The starting design was a 63-residue minibinder against an archaeal peptidyl-tRNA hydrolase. It laid two helices against a target helix and paired its tail with a target strand. All structures and outcomes here were computed, not measured.

Target sequence: MNSADDEIKFVVVVRKDLGMGVGKIAGQVGHACSTVVWENPDRVANWFKYGNQKKAILKVQSESELIEIIKKAQAYGIITTIIRDAGKTQIEPNTMTCCGFGPDYSTKLDRLTGHLKLL

Starting binder: MKEETKKLFDLAIELVEKGDDKAPAVLYRLLEESPLSEEDKERLKKLYDKWFEENQDRFTRKI

The predicted pose of the binder on its target:
């Protein structure tokens, strides 16, 4: 840990190539946020207490690009929360729509996602 | 192959076969830290793909 002042954030990376409308994107991002909190209460405590629930919402243009980021996150010990659509839309059932990364220190997450553009 | 690298390679195989959550970290350490042949790098990437395909449900929610 190189800095006590490093901020804690949660990053959600969304597949822009799927053409989801803004309401669906918001719902999928919401799923990632609620899931990580529900499943990892101890790991998210500092994000709530000291991180003000800071979030960054980024985009990729393919499933393979997202999977490569997920693999790297897992190697770094960063929580990954993969969201797949249940198929209630025109998107194929079980389509990976987004993934949450962290919460974790911003410096660590930036090595993973710092090259990506904001949604 | 250096003794340390061989130990890590053997550990990676074991962790993949067990479905252990530590497999990605060991695989990544091998790929980043070792001057491996391209053949050995390909073997490690295939091990990673196997672990990922077999274990990603634990990190996935269908909604």
């Amino acid at each position: 840990m190189n800095s006590a002042d490093d901020e804690i954030k949660f990053v959600v990376v969304v597949r822009k190539d799927l053409g989801m409308g803004v309401g669906k994107i918001a719902g999928q991002v919401g799923h990632a946020c609620s899931t990580v909190v529900w499943e990892n209460p101890d790991r998210v405590a500092n994000w709530f207490k000291y991180g003000n629930q800071k979030k960054a919402i980024l985009k990729v243009q393919s499933e393979s690009e997202l999977i490569e980021i997920i693999k790297k996150a897992q190697a770094y010990g960063i929580i990954t929360t993969i969201i797949r659509d249940a198929g209630k839309t025109q998107i194929e059932p079980n389509t990976m729509t987004c993934c949450g990364f962290g919460p974790d220190y911003s410096t660590k997450l930036d090595r993973l996602t710092g090259h990506l553009k904001l949604l | 192959m250096k003794e340390e690298t061989k130990k890590l390679f053997d550990l990676a195989i074991e962790l993949v076969e067990k479905g252990d959550d530590k497999a990605p970290a060991v695989l990544y350490r091998l790929l980043e830290e070792s001057p491996l042949s391209e053949e050995d790098k390909e073997r490690l990437k295939k091990l990673y793909d196997k672990w990922f395909e077999e274990n990603q449900d634990r990190f996935t929610r269908k909604i």

The binder's Pro24, Tyr28, Tyr48, Asp49 and Phe52 covered the target helix from Ile67 to Tyr76. Its tail, Phe59 to Ile63, made backbone hydrogen bonds with target Ile82, Arg84 and Ala86. Each step was compared with the reference, the best design so far.

With Arg61Ile + Lys62Arg + Ile63Val included, the binder was predicted to outbind the starting design, and it became the reference. Ile61 gave up a salt bridge to target Glu39 but kept its packing on target Thr35. Arg62 lay against the like-charged target Arg84, and Val63 lost the backbone bond to target Ala86. Isoleucine's preference for strands may have outweighed these costs, though no mutation was tested alone.

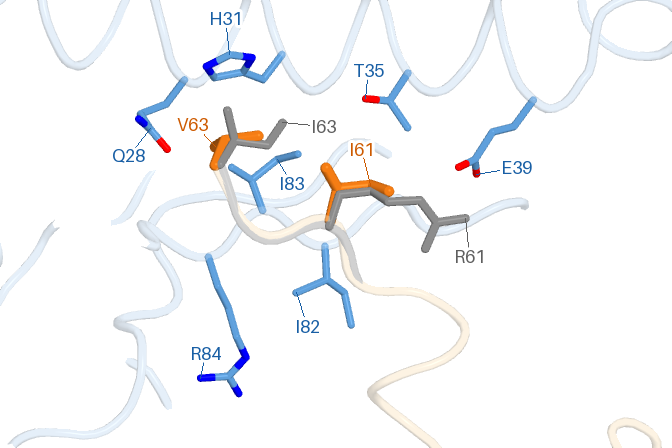
Arg61Ile and Ile63Val near target His31, Thr35 and Glu39, with old side chains gray, new ones orange and target residues blue. The close-ups each come from a single predicted structure, whose polar contacts are dashed; some don't hold up in repeat predictions, and the text doesn't count them.

The Ile61Leu + Val63Ala variant was expected to bind more weakly than the reference and was dropped. Leu61 gained contacts with target His31 and Ile83, and Ala63 still touched His31. Extra contacts did not help, perhaps because both positions lost beta-branched side chains, which favor an extended backbone.

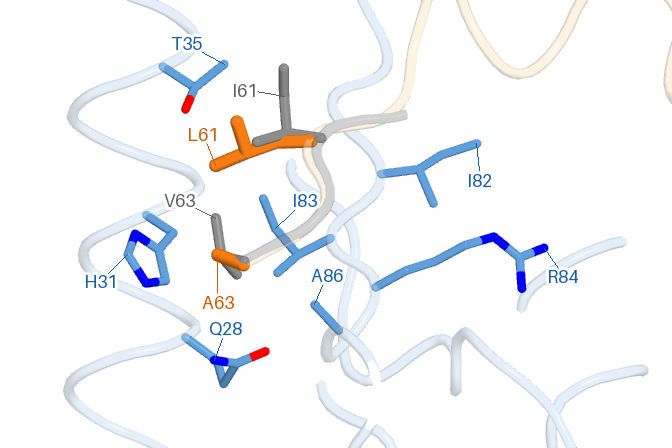
Ile61Leu and Val63Ala near target His31, Thr35 and Ile83.

With Tyr28Met + Tyr48Phe introduced, predicted affinity rose sharply, and both mutations were kept. Met28 traded contact with target Tyr76, including a hydrogen bond, for packing on target Lys72. Phe48 lost a hydrogen bond to the backbone of target Lys71 but still leaned on that residue. Burying a hydroxyl costs it its bonds to water, so nonpolar groups may better suit the hydrocarbon stems of these lysines.

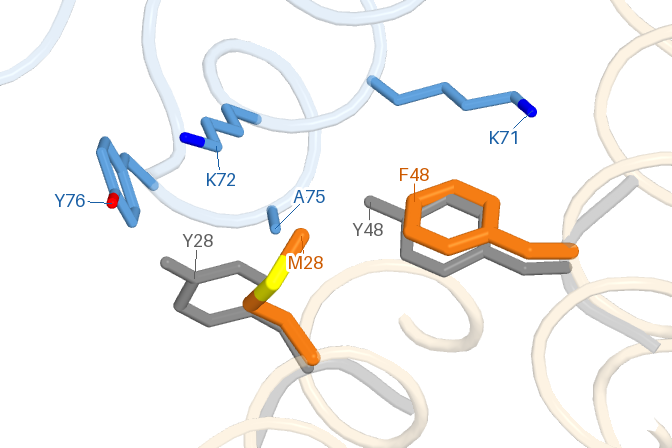
Tyr28Met and Tyr48Phe beside target Lys71, Lys72, Ala75 and Tyr76.

With Pro24Phe + Thr60Val, modelled binding came out far weaker, and the reference stood. Pro24 had rested on target Gln74 and Ala75, and Thr60 on target Ile82 and Arg84. The variant could not be placed reliably, so crowding by the phenyl ring is only a guess.

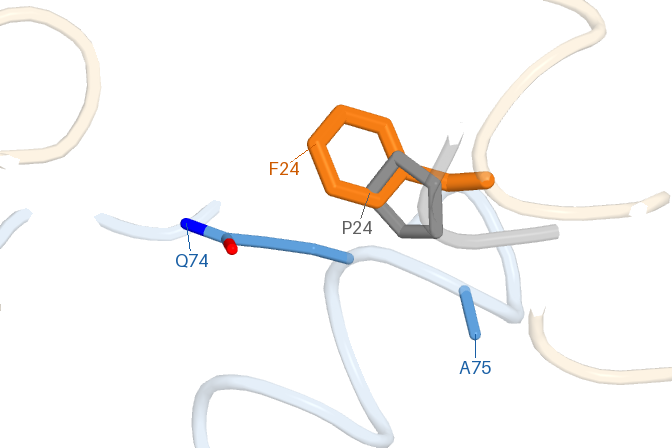
Pro24Phe overlaid on the reference pose, near target Gln74 and Ala75.

Carrying Thr60Lys + Arg62Glu, the binder was predicted to fall far short of the reference and was discarded. No dependable binding geometry emerged. Glu62 might have complemented target Arg84, but Lys60 put a positive charge where threonine had packed against that same arginine.

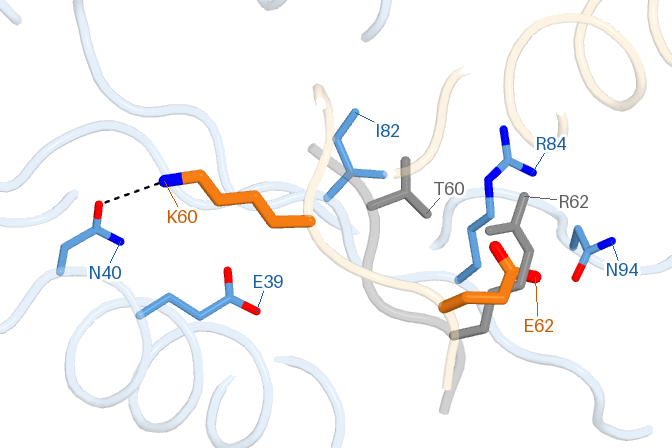
Thr60Lys and Arg62Glu near target Ile82, Arg84 and Asn94.

The Lys7Arg + Phe48Tyr + Ile61Tyr variant was expected to bind less tightly and was set aside. Binder position 7 had no lasting target contact in either form. Tyr48 regained its hydrogen bond to target Lys71, while Tyr61 reached target Glu39 and Thr81. Either the returning hydroxyl or the bulkier strand residue could have been responsible.

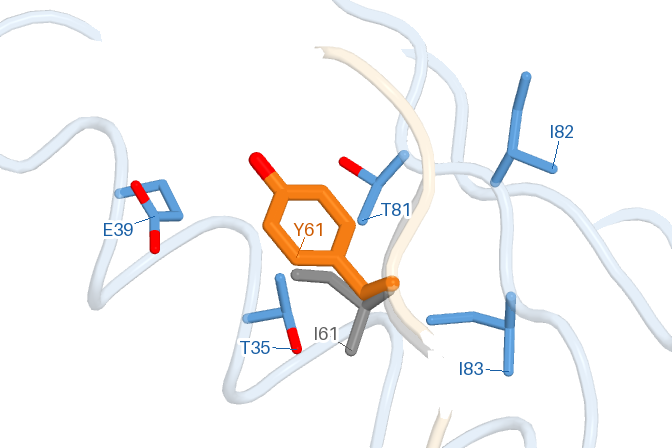
Ile61Tyr beside target Thr35, Glu39 and Thr81.

After Phe59Asn + Ile61Phe + Arg62Leu, computed affinity fell steeply, leaving the reference unchanged. Asn59 kept its backbone bond to target Ile82 but lost the ring's packing there and on target Gln74. Phe61 and Leu62 found additional neighbors, yet binder Pro24, Met28 and Phe52 each lost one. Phe59 may therefore have helped seat the helices as well as the tail.

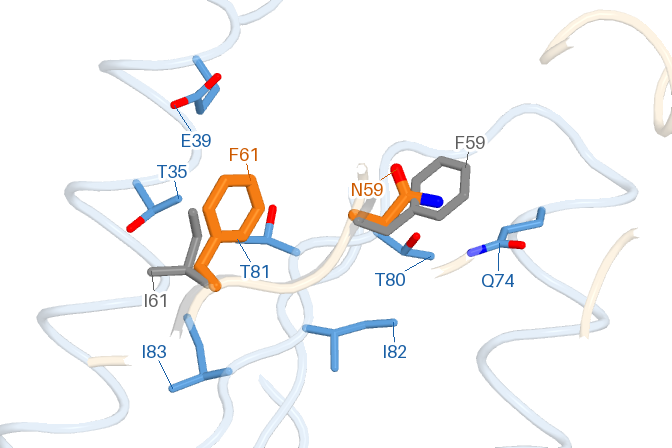
Phe59Asn and Ile61Phe near target Thr35, Gln74 and Ile82.

With Ile61Lys + Val63Ile, predicted binding came out weaker, and neither mutation was kept. Lys61 restored the salt bridge to target Glu39, and Ile63 the backbone bond to target Ala86. As in the first step, the design without these bonds fared better, possibly because water competes well for such polar groups.

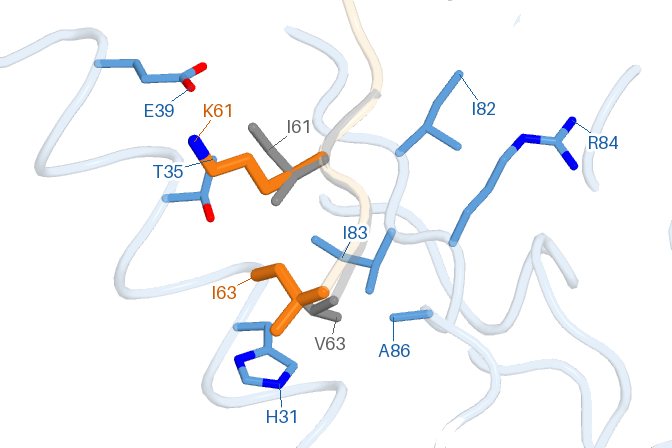
Ile61Lys and Val63Ile near target His31, Glu39 and Ala86.

With Phe48Arg + Asp49Asn in place, the binder was predicted to underperform the reference by a wide margin and was dropped. Arg48 formed a salt bridge with target Glu68 but brought positive charge close to target Lys71. Meanwhile, Asn49 offered that lysine only a hydrogen bond in place of a salt bridge. Lys71 seemed to prefer a nonpolar surface alongside an acid.

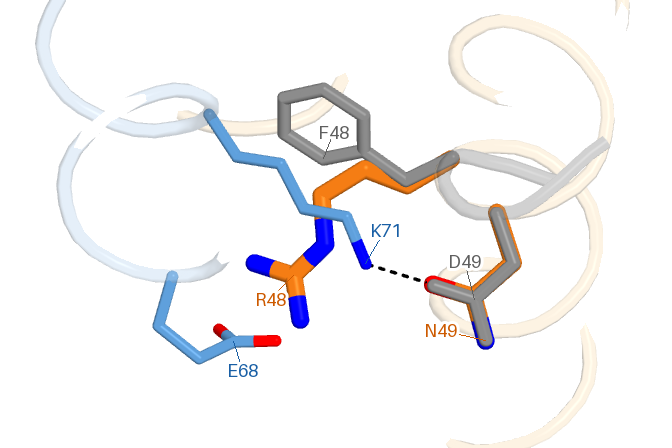
Phe48Arg and Asp49Asn beside target Glu68 and Lys71.

The Pro24Val + Phe48Val variant was expected to bind far more weakly and went no further. Its position on the target was uncertain, so no new contacts could be read. Valine may have replaced neither proline's fit against target Gln74 and Ala75 nor phenylalanine's reach to target Lys71.

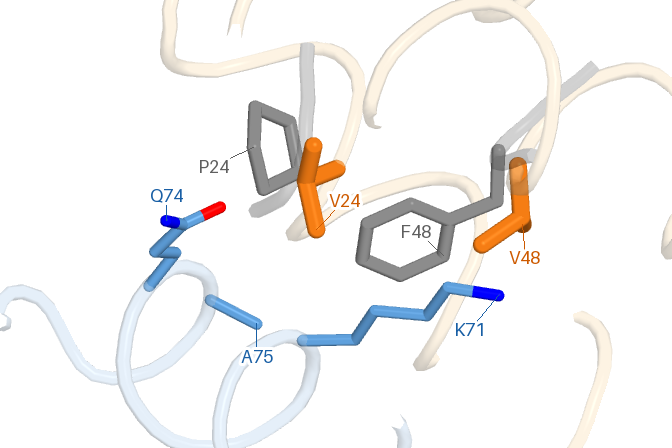
Pro24Val and Phe48Val near target Lys71, Gln74 and Ala75.

Once Phe52Leu + Gln56Glu were introduced, predicted affinity rose, giving a new reference. Leu52 touched only target Ile70, whereas the ring had also reached target Ile67, Lys71 and Ile82. Glu56 turned a hydrogen bond with target Arg84 into a salt bridge and packed against Ile82, while binder Phe59 gained contact with target Thr80. The charge pair is a plausible cause, although this step did not separate it from the smaller leucine.

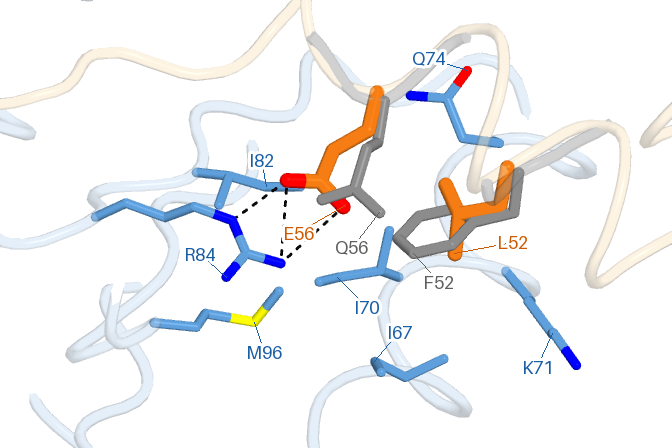
Phe52Leu and Gln56Glu near target Ile70, Ile82 and Arg84.

With Ala25Leu + Glu32Leu + Glu56Gln, modelled binding came out much weaker, and the reference was retained. No trustworthy complex was obtained. Gln56 removed the charge that had paired with target Arg84. Ala25 and Glu32 had only grazed target Ala75 and Tyr76, respectively, and leucines may have fitted poorly there.

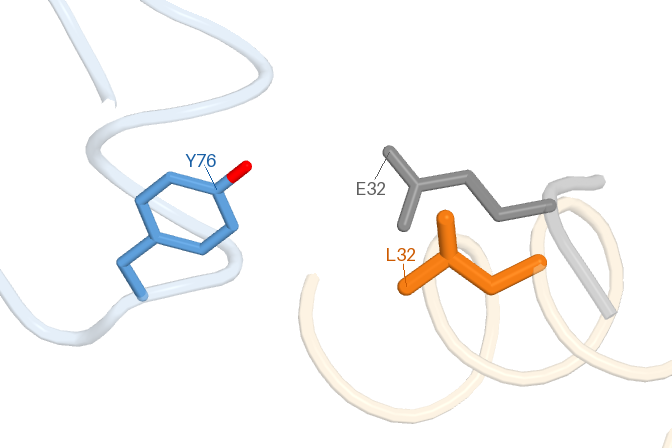
Glu32Leu overlaid on the reference pose, beside target Tyr76.

Bearing Ala25Pro + Met28Tyr + Val63Ile, the binder was predicted to trail the reference and was not kept. Pro25 settled against target Ala75, Tyr28 kept methionine's partners, and Ile63 again bonded to target Ala86. These contacts did not explain the loss, though a second consecutive proline might have strained the binder's helix.

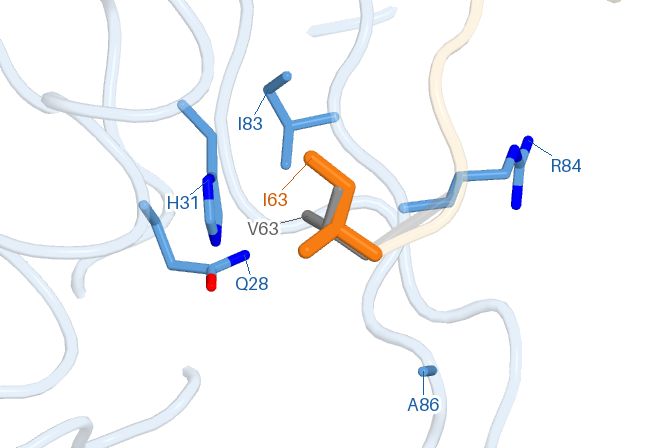
Val63Ile near target His31, Arg84 and Ala86.

The Pro35Arg + Lys45Glu variant was expected to bind about as tightly as the reference, which stayed in place. Binder position 35 made no persistent contact before or after. Glu45 gained a salt bridge to target Lys71 but also approached the negative target Glu68, so attraction and repulsion may have cancelled.

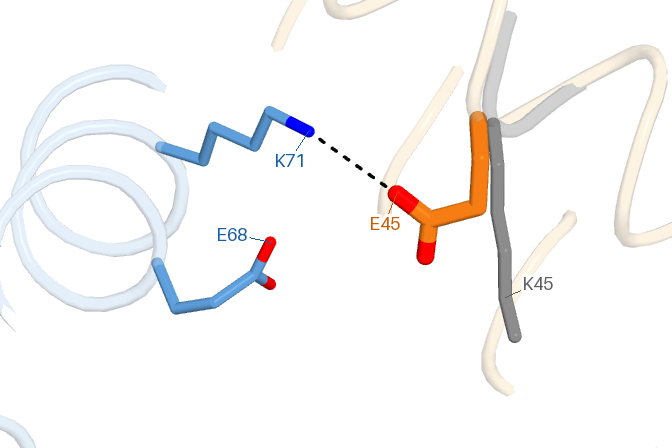
Lys45Glu with target Glu68 and Lys71.

With Trp51Gly + Glu56Asp + Val63Thr introduced, computed affinity dropped greatly, and the mutations were rejected. The variant had no reliable placement to inspect. Glycine removed the ring that had rested on target Gln74 and tends to destabilize helices. The shorter Asp56 may also have struggled to reach target Arg84, while Thr63 added polarity where valine had met target His31.

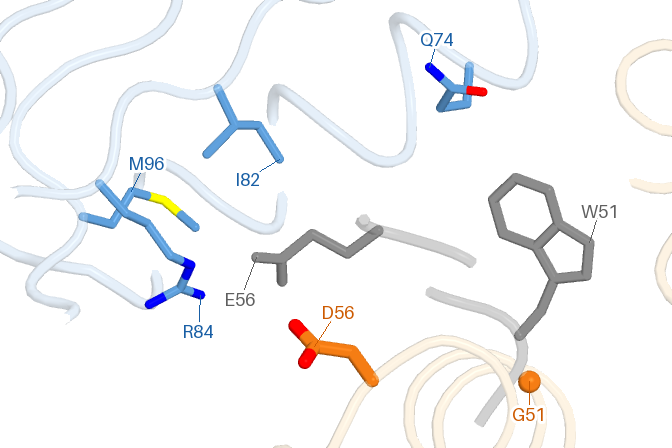
Trp51Gly and Glu56Asp overlaid on the reference pose, near target Gln74, Ile82 and Arg84.

With Ile61Thr + Val63Tyr, predicted binding came out far weaker than for the reference, and both were discarded. Thr61 preserved the strand pairing but no longer packed against target Thr35. Tyr63 hydrogen-bonded to that threonine and reached target Ile83. Since threonine is also beta-branched, position 61 may need nonpolar bulk as well, though the large Tyr63 could equally have caused the loss.

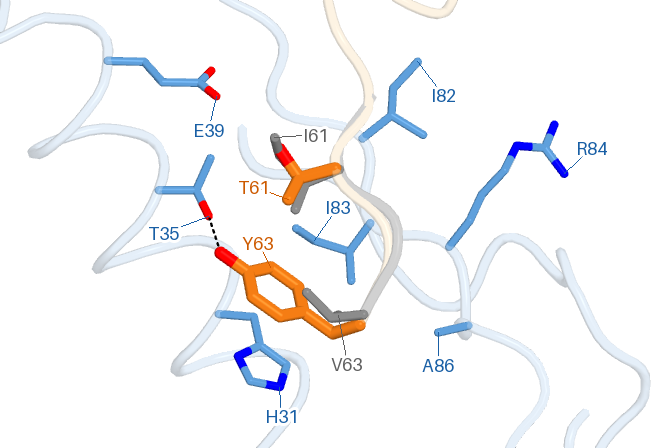
Ile61Thr and Val63Tyr near target His31, Thr35 and Ile83.

The best design overall carried Tyr28Met + Tyr48Phe + Phe52Leu + Gln56Glu + Arg61Ile + Lys62Arg + Ile63Val. Its interface was modelled with confidence, and it was predicted to bind far better than the start.

Final binder: MKEETKKLFDLAIELVEKGDDKAPAVLMRLLEESPLSEEDKERLKKLFDKWLEENEDRFTIRV

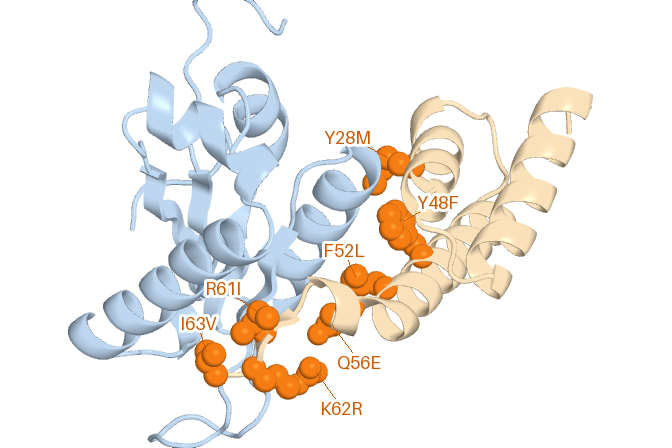
The final complex, with the target pale blue, the binder pale orange and side chains that differ from the start as orange spheres.

Against the target helix, the predictions favored a mostly nonpolar binder face: Pro24 and Met28 around target Ala75, Phe48 on target Lys71, Leu52 on target Ile70, and the rings of Trp51 and Phe59 on target Gln74. They favored acids at binder positions 49 and 56, paired with target Lys71 and Arg84. Along the target strand, they favored backbone pairing with Ile82 and Arg84, with the binder's nonpolar, beta-branched Ile61 and Val63 facing target Thr35 and His31.

The predictions went against variants that replaced binder Pro24, removed the rings at 48, 51 or 59, restored tyrosine at 28 or 48, or put aromatic or polar residues at 61 or 63. Because mutations always came in groups, these preferences remain inferences. An added hydrogen bond or salt bridge was, by itself, a poor guide to better predicted binding.